The target is bacterial small ribosomal subunit protein bS18.

Target sequence: MREFEGEGRGFGGSERGGRRRAKSLPADQFIDYKDAEFLKKFVTEQGRMLPQRLTGASAMQQREIKRAVRRARVLGLLP

Starting nanobody, numbered sequentially along the chain: DVQLVESGGGLVQAGGSLRLSCAASGFTFSNSVMFWGRQAPGKGREWVSGIEPDGSHTAYASSVKGRFTISRDNAKNTLYLQMNNLKPEDTALYYCAKMDDDDPDWPDYWGQGTQVTVSS

Predicted starting complex, target first:
């Protein structure tokens, strides 16, 4: 389950932290409009695209995710 | 400028068929995701069907699946909607639409629409 971003983490202790992983996408993350389960992580229950600070995506990745979500919807892969 | 011109609408009896066409110009049709929408009287615009640039994937709203077939002819820059076994609830203004795959923030483009009226 993805955890909501909160205070008191991202600190450089003994572990890199699951929150740090949850806050950023790998630079080489493949973004596939056909992968509805992956794309659902970036939209709200209302279907709105999450803002960049909540997706953890780079600016370029954010554009790619938005494009993929729109395309998936038009092709009936997402509601 | 992007232009989408729908045709082929009309009055048809329930159970009948119509084929809608959409002539596209002003963009590279073969690179674009295309779709049909419709707007019934007193209702908002509803997605009906979509198709990939190469035609390899099509999708349909549950209310039309099995009755409607979307297709495209990239050599003629034309999008089609074959509508079979039409029902009175299919009565609507049908719109051809283009998704802008190059800029996800750019609004979709819509035609003027063609009226389909299905009598019971």
């Amino acid at each position: 389950m993805r955890e909501f971003e909160g205070e008191g983490r991202g600190f450089g202790g003994s572990e890199r932290g699951g929150r740090r992983r949850a806050k950023s996408l790998p630079a080489d993350q493949f973004i596939d409009y056909k992968d509805a389960e992956f794309l659902k992580k970036f939209v709200t229950e209302q279907g709105r695209m999450l803002p960049q600070r909540l997706t953890g995506a780079s600016a370029m990745q954010q554009r790619e995710i938005k494009r993929a979500v729109r395309r998936a919807r038009v092709l009936g892969l997402l509601p | 400028d992007v232009q989408l011109v729908e045709s082929g609408g009309g009055l048809v009896q329930a159970g009948g068929s119509l084929r809608l066409s959409c002539a596209a110009s002003g963009f590279t049709f073969s690179n674009s995701v295309m779709f049909w929408g419709r707007q019934a009287p007193g209702k908002g615009r509803e997605w009906v069907s979509g198709i990939e640039p190469d035609g390899s994937h099509t999708a349909y709203a549950s209310s039309v699946k099995g009755r409607f077939t979307i297709s495209r002819d990239n050599a003629k820059n034309t999008l089609y909607l074959q509508m079979n076994n039409l029902k009175p609830e299919d009565t609507a203004l049908y719109y051809c639409a283009k998704m802008d795959d190059d800029d996800p923030d750019w609004p979709d483009y819509w035609g003027q629409g063609t009226q389909v009226t299905v009598s019971s």

All structures and changes in binding described here are computed predictions, not measurements.

## Design 1: Pro104

The binder's Pro104, in CDR3, rests against target Arg63, Lys66 and Arg67, and its backbone hydrogen-bonds to Arg70. What does glutamate in place of Pro104 do to the strength of the complex?

Result: It is predicted to weaken the complex, and no reliable pose emerges. An acid looks suited to these basic neighbours, but proline's packing and rigidity probably matter more.

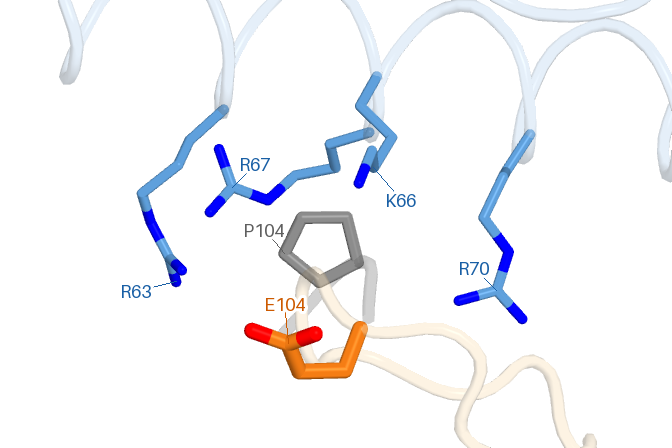
Glutamate (orange) in place of Pro104 (gray), laid onto the earlier pose, with target Arg63, Lys66, Arg67 and Arg70 in blue. These views use one predicted model apiece and draw its polar contacts as dashes; the discussion ignores those that don't recur across predictions.

## Design 2: Val33, Glu52, Asp101

Val33 in CDR1 touches target Arg71, Val74 and Leu75. Glu52 in CDR2 hydrogen-bonds to target Tyr33 and forms a salt bridge with Arg71, while the backbone of Asp101 in CDR3 bonds to target Arg67. What do isoleucine in place of Val33, aspartate in place of Glu52 and glutamate in place of Asp101 do to binding?

Result: They weaken predicted binding and leave the pose uncertain. Aspartate may be too short to reach Glu52's partners, though any of the replacements could be responsible.

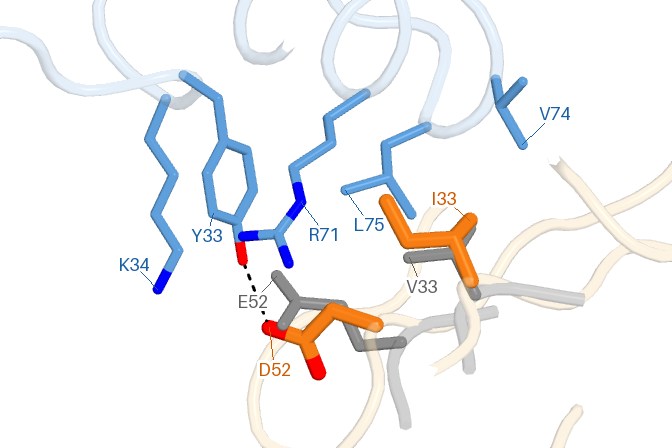
Isoleucine in place of Val33 and aspartate in place of Glu52, with target Tyr33, Lys34, Arg71, Val74 and Leu75.

## Design 3: Gly50

Gly50 in CDR2 just grazes target Val74 and Leu75. Does alanine in place of Gly50 compromise binding relative to the current lead?

Result: Yes, predicted binding suffers, with no dependable pose. There may be too little room here for even a methyl group.

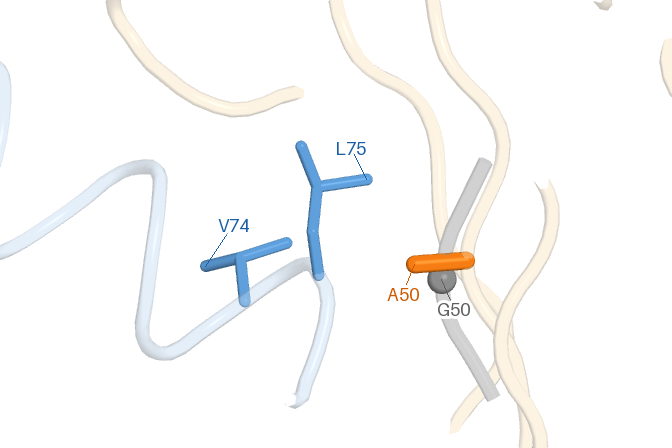
Alanine in place of Gly50, with target Val74 and Leu75.

## Design 4: Asp100

Asp100 in CDR3 makes no lasting contact with the target. How does glutamine in place of Asp100 alter the way the binder recognises the target?

Result: Predicted recognition improves, and this design becomes the current lead. Gln100 only brushes target Arg70, which hardly explains the gain. Removing a charge from a run of aspartates may ease repulsion within the loop.

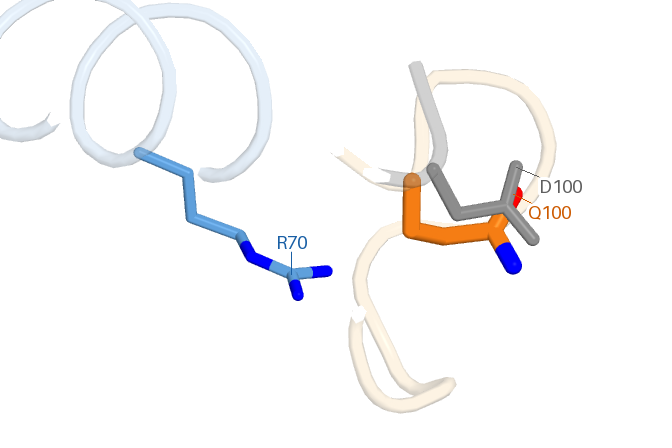
Glutamine in place of Asp100, with target Arg70.

## Design 5: Gln100, Asp101, Trp106

In CDR3, Gln100 brushes target Arg70, Asp101 now only grazes target Arg67, and Trp106 hydrogen-bonds through its backbone to Arg70. What do aspartate in place of Gln100, glutamate in place of Asp101 and leucine in place of Trp106 do to the strength of the complex?

Result: They weaken the modelled complex. Leu106 keeps the backbone bond and Glu101 makes one to target Arg67, but Asp100 has no steady contact, and binder Glu52 loses its salt bridge to target Arg71. That loss and the return to Asp100 may both contribute.

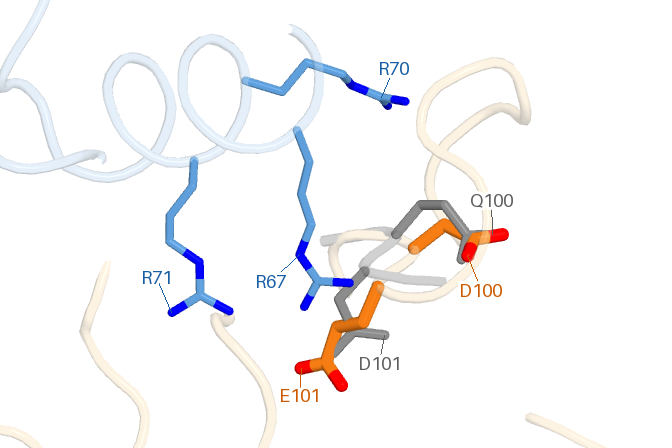
Glutamate in place of Asp101 and aspartate in place of Gln100, with target Arg67, Arg70 and Arg71.

## Design 6: Phe35, Glu52, Asp102

Phe35 in CDR1 leans on target Val74, and Glu52 engages target Tyr33, Arg71 and Leu75. The backbone of Asp102 in CDR3 bonds to target Arg67. What do leucine in place of Phe35, aspartate in place of Glu52 and serine in place of Asp102 do to binding?

Result: Computed binding weakens, and the pose is unresolved. Smaller side chains at 35 and 52 may fall short of their partners, but the individual effects cannot be separated.

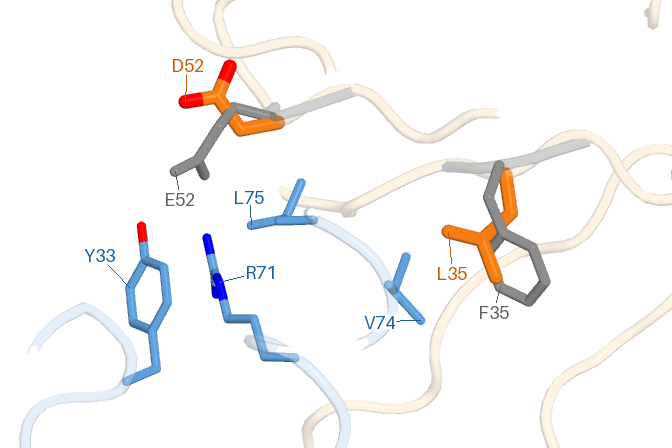
Aspartate in place of Glu52 and leucine in place of Phe35, laid onto the earlier pose, with target Tyr33, Arg71, Val74 and Leu75.

## Design 7: Pro104

The binder's Pro104 still lies against target Arg63, Lys66 and Arg67, with a backbone bond to Arg70. Does aspartate in place of Pro104 compromise binding relative to the current lead?

Result: Yes, the predicted loss is large, and no trustworthy pose remains. Both acids fare poorly here, suggesting that complementary charge cannot substitute for the shape of proline's ring.

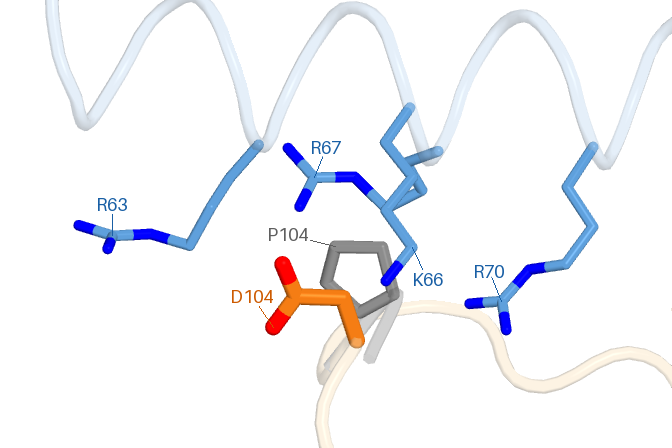
Aspartate in place of Pro104, with target Arg63, Lys66, Arg67 and Arg70.

## Design 8: Phe35

The ring of binder Phe35 sits against target Val74. How does valine in place of Phe35 alter recognition of the target?

Result: Predicted recognition worsens sharply, and the binder cannot be placed with confidence. Valine is hydrophobic too, but much shorter, so it probably leaves a gap beside Val74.

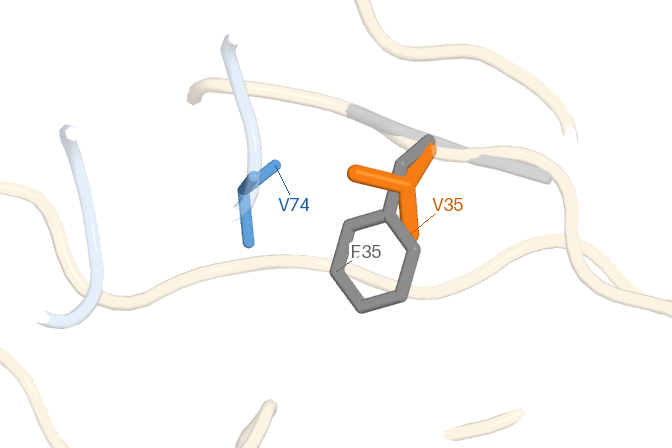
Valine in place of Phe35, laid onto the earlier pose, with target Val74.

## Design 9: Glu52

The binder's Glu52 hydrogen-bonds to target Tyr33, pairs with Arg71 and touches Leu75. What does methionine in place of Glu52 do to the strength of the complex?

Result: It greatly weakens the predicted complex, leaving no reliable pose. Methionine has similar reach but no charge and little capacity for hydrogen bonding, which points to the carboxylate as the important feature.

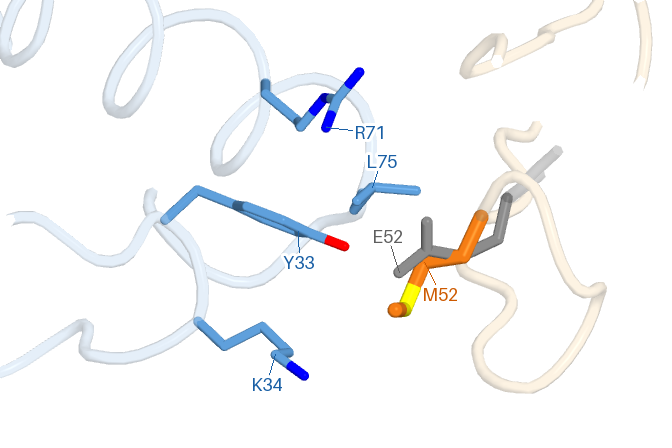
Methionine in place of Glu52, with target Tyr33, Lys34, Arg71 and Leu75.

## Design 10: Phe35

Phe35 gives CDR1 a nonpolar contact with target Val74. What does tryptophan in place of Phe35 do to binding?

Result: Binding is expected to be far weaker, and the pose is uncertain. The double ring may crowd the site. Taken with the valine replacement, this suggests a space sized closely to phenylalanine.

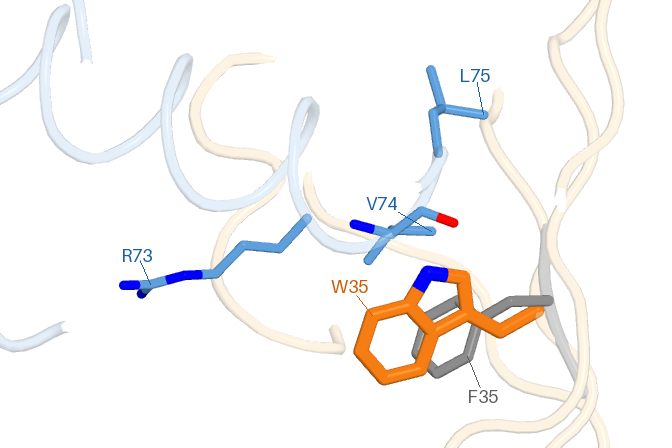
Tryptophan in place of Phe35, laid onto the earlier pose, with target Arg73, Val74 and Leu75.

## Design 11: Met99

Met99 in CDR3 nestles against target Arg71 and Val74. Does aspartate in place of Met99 compromise binding relative to the current lead?

Result: Yes, predicted binding falls steeply, with no convincing pose. An arginine offers a hydrocarbon stem as well as a charged tip. A short acid probably forfeits packing against that stem and buries a charge beside Val74.

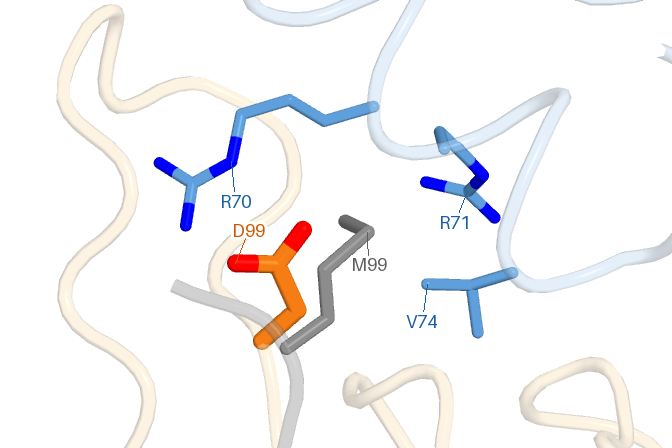
Aspartate in place of Met99, laid onto the earlier pose, with target Arg70, Arg71 and Val74.

## Design 12: Phe35, Asp102, Pro104

On the binder, Phe35 meets target Val74, the Asp102 backbone bonds to target Arg67, and Pro104 contacts target Arg63, Lys66, Arg67 and Arg70. How do isoleucine in place of Phe35, tyrosine in place of Asp102 and aspartate in place of Pro104 alter recognition?

Result: Modelled recognition is much worse, and no pose is dependable. Aspartate at 104 causes a large predicted loss alone, so this design says little about the other replacements.

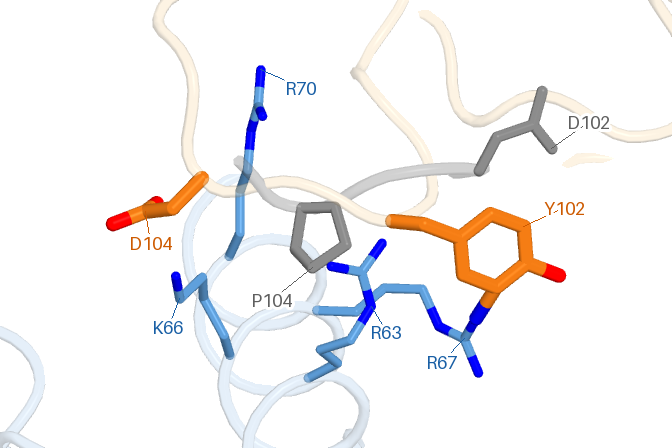
Aspartate in place of Pro104 and tyrosine in place of Asp102, with target Arg63, Lys66, Arg67 and Arg70.

## Design 13: Met34, Gly50, Glu52

Met34 in CDR1 grazes target Val74. In CDR2, Gly50 skims target Val74 and Leu75, and Glu52 engages target Tyr33, Arg71 and Leu75. What do phenylalanine in place of Met34, tryptophan in place of Gly50 and glycine in place of Glu52 do to the strength of the complex?

Result: They severely weaken the computed complex, whose arrangement is unclear. Crowding at 50 and loss of the carboxylate at 52 would both fit the earlier single replacements, though neither is isolated here.

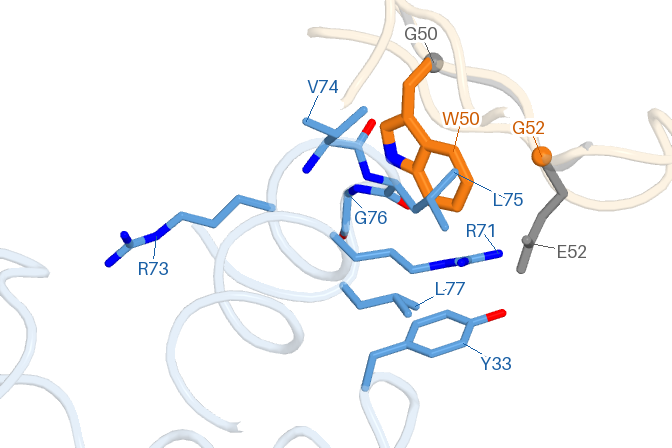
Tryptophan in place of Gly50 and glycine in place of Glu52, laid onto the earlier pose, with target residues including Tyr33, Arg71, Val74 and Leu75.

## Design 14: Pro107

Pro107 in CDR3 makes only glancing contact with target Arg70. What does tyrosine in place of Pro107 do to binding?

Result: It weakens predicted binding. Tyr107 finds no steady partner, and binder Glu52 loses its salt bridge to target Arg71. The backbone bonds from binder Asp102 and Pro104 to target Arg67 and Arg70, respectively, also disappear. Proline may therefore help by holding the loop in shape.

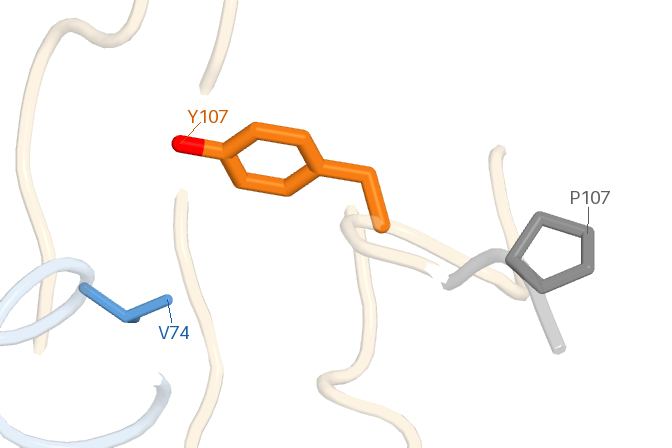
Tyrosine in place of Pro107, with the old binder laid onto the new pose and target Val74 drawn.

## Design 15: Asp108

Asp108 in CDR3 forms a salt bridge with target Arg70. Does phenylalanine in place of Asp108 compromise binding relative to the current lead?

Result: Yes, binding is predicted to weaken, and the pose is in doubt. An aromatic ring can stack on arginine, but here it apparently cannot make up for the lost charge pair.

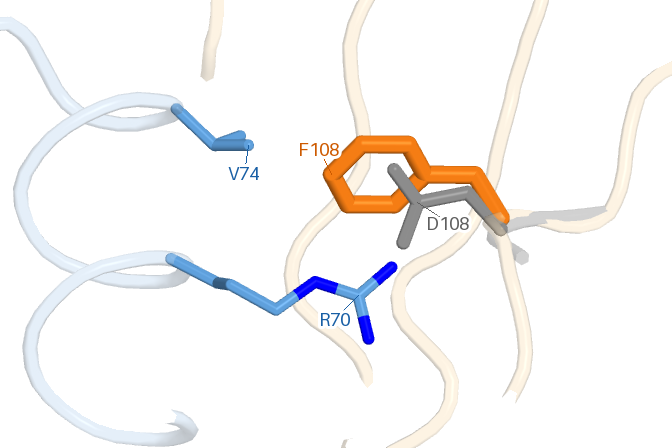
Phenylalanine in place of Asp108, laid onto the earlier pose, with target Arg70 and Val74.

## Design 16: Trp106

Trp106 in CDR3 holds target Arg70 through a backbone hydrogen bond. How does leucine in place of Trp106 alter the way the binder recognises the target?

Result: Predicted recognition improves greatly, and Leu106 joins Gln100 in the current lead. The backbone bond persists, and Gln100 now rests against target Arg70. A smaller side chain may let the loop settle better, though the contacts explain little of so large a gain. In design 5, the accompanying replacements apparently mask this benefit.

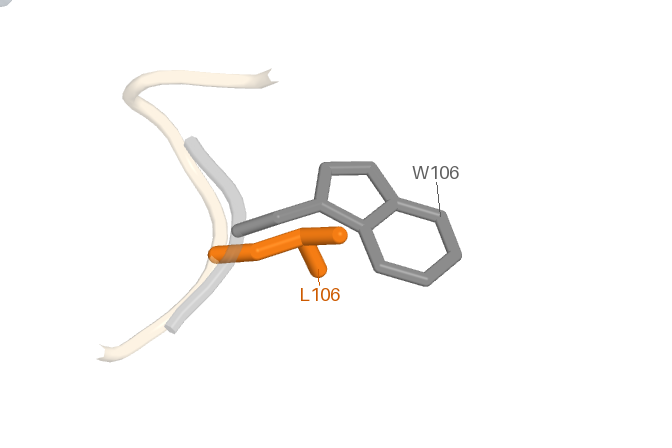
Leucine in place of Trp106, with no target residue near enough to draw.

## Design 17: Asn31, Ala59, Met99

Asn31 in CDR1 has no stable target contact, Ala59 in CDR2 skims target Leu75 and Gly76, and Met99 now lies against target Arg70, Arg71 and Val74. What do serine in place of Asn31, glycine in place of Ala59 and leucine in place of Met99 do to binding?

Result: They strengthen predicted binding, and all three enter the current lead. Ser31 still lacks a partner, Gly59 grazes Leu75, and Leu99 keeps methionine's contacts. Binder Trp47, Glu52 and His57 gain packing against target Leu75, Tyr33 and Leu77, respectively, while Gln100 loses its packing against target Arg70. A closer fit around CDR2 may be the reason, but no single replacement can take the credit.

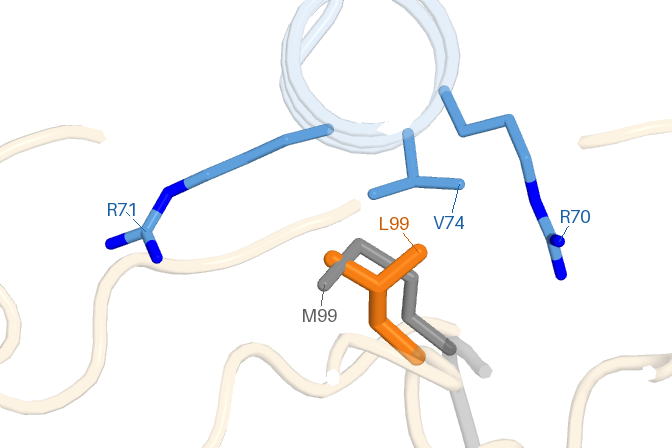
Leucine in place of Met99, with target Arg70, Arg71 and Val74.

## Design 18: Val33, Phe35, Pro107

On the binder, Val33 touches target Arg71 and Leu75, Phe35 meets target Val74, and Pro107 brushes target Arg70. Do leucine in place of Val33, tyrosine in place of Phe35 and phenylalanine in place of Pro107 compromise binding relative to the current lead?

Result: Yes, computed binding is weaker. Leu33 adds contact with Val74 and Tyr35 retains it, but Phe107 has no steady partner. Binder Asp101 gains a backbone bond to target Arg67 and a salt bridge to Arg71. Meanwhile, binder Glu52 loses its own bridge to Arg71, Leu99 its packing against Val74, and Pro104 a backbone bond to target Lys66. Design 14 also loses the Glu52 bridge, so removing Pro107 is a plausible but unproven cause.

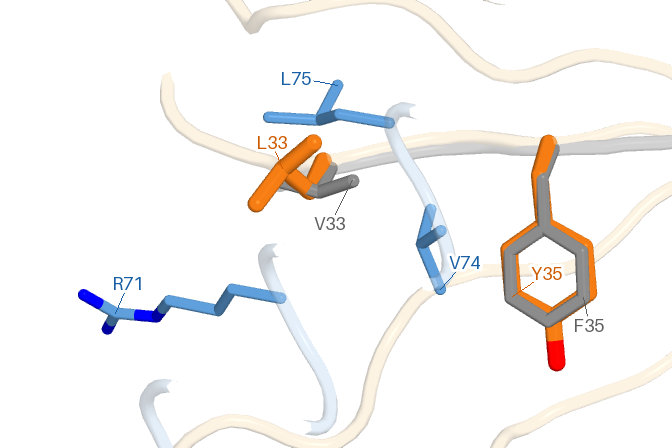
Leucine in place of Val33 and tyrosine in place of Phe35, with target Arg71, Val74 and Leu75.

## What this target wants from a binder

Design 17 is the best overall, with a confidently modelled interface and far better predicted binding than the start. It carries the replacements Ser31, Gly59, Leu99, Gln100 and Leu106.

Final sequence: DVQLVESGGGLVQAGGSLRLSCAASGFTFSSSVMFWGRQAPGKGREWVSGIEPDGSHTGYASSVKGRFTISRDNAKNTLYLQMNNLKPEDTALYYCAKLQDDDPDLPDYWGQGTQVTVSS

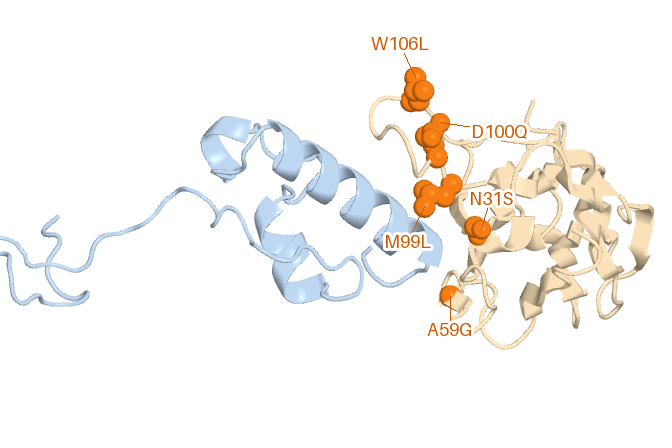
The whole final complex, with the target pale blue, the binder pale orange and side chains that differ from the start as orange spheres.

Around target Val74 and Leu75, the predictions favor a closely fitted, largely nonpolar surface built from binder Val33, Phe35, framework Trp47, His57 and leucine or methionine at 99, with glycine leaving room at 50. Trp47 and His57 also hydrogen-bond to the target backbone. Beside this patch, they favor glutamate at 52 to link target Tyr33 and Arg71.

Along the target's basic helix, they favor acids at particular CDR3 positions: Asp103 pairs with target Arg63, Asp105 with Arg63 and Lys66, and Asp108 with Arg70. Within that loop they prefer prolines at 104 and 107, glutamine over aspartate at 100, and leucine over tryptophan at 106.

The predictions argue against acids at binder positions 99 or 104, a much smaller or larger side chain at 35, added bulk at 50, and removal of the charge at 52 or 108. Even on so positive a target, negative charge appears useful only where it preserves packing and loop shape.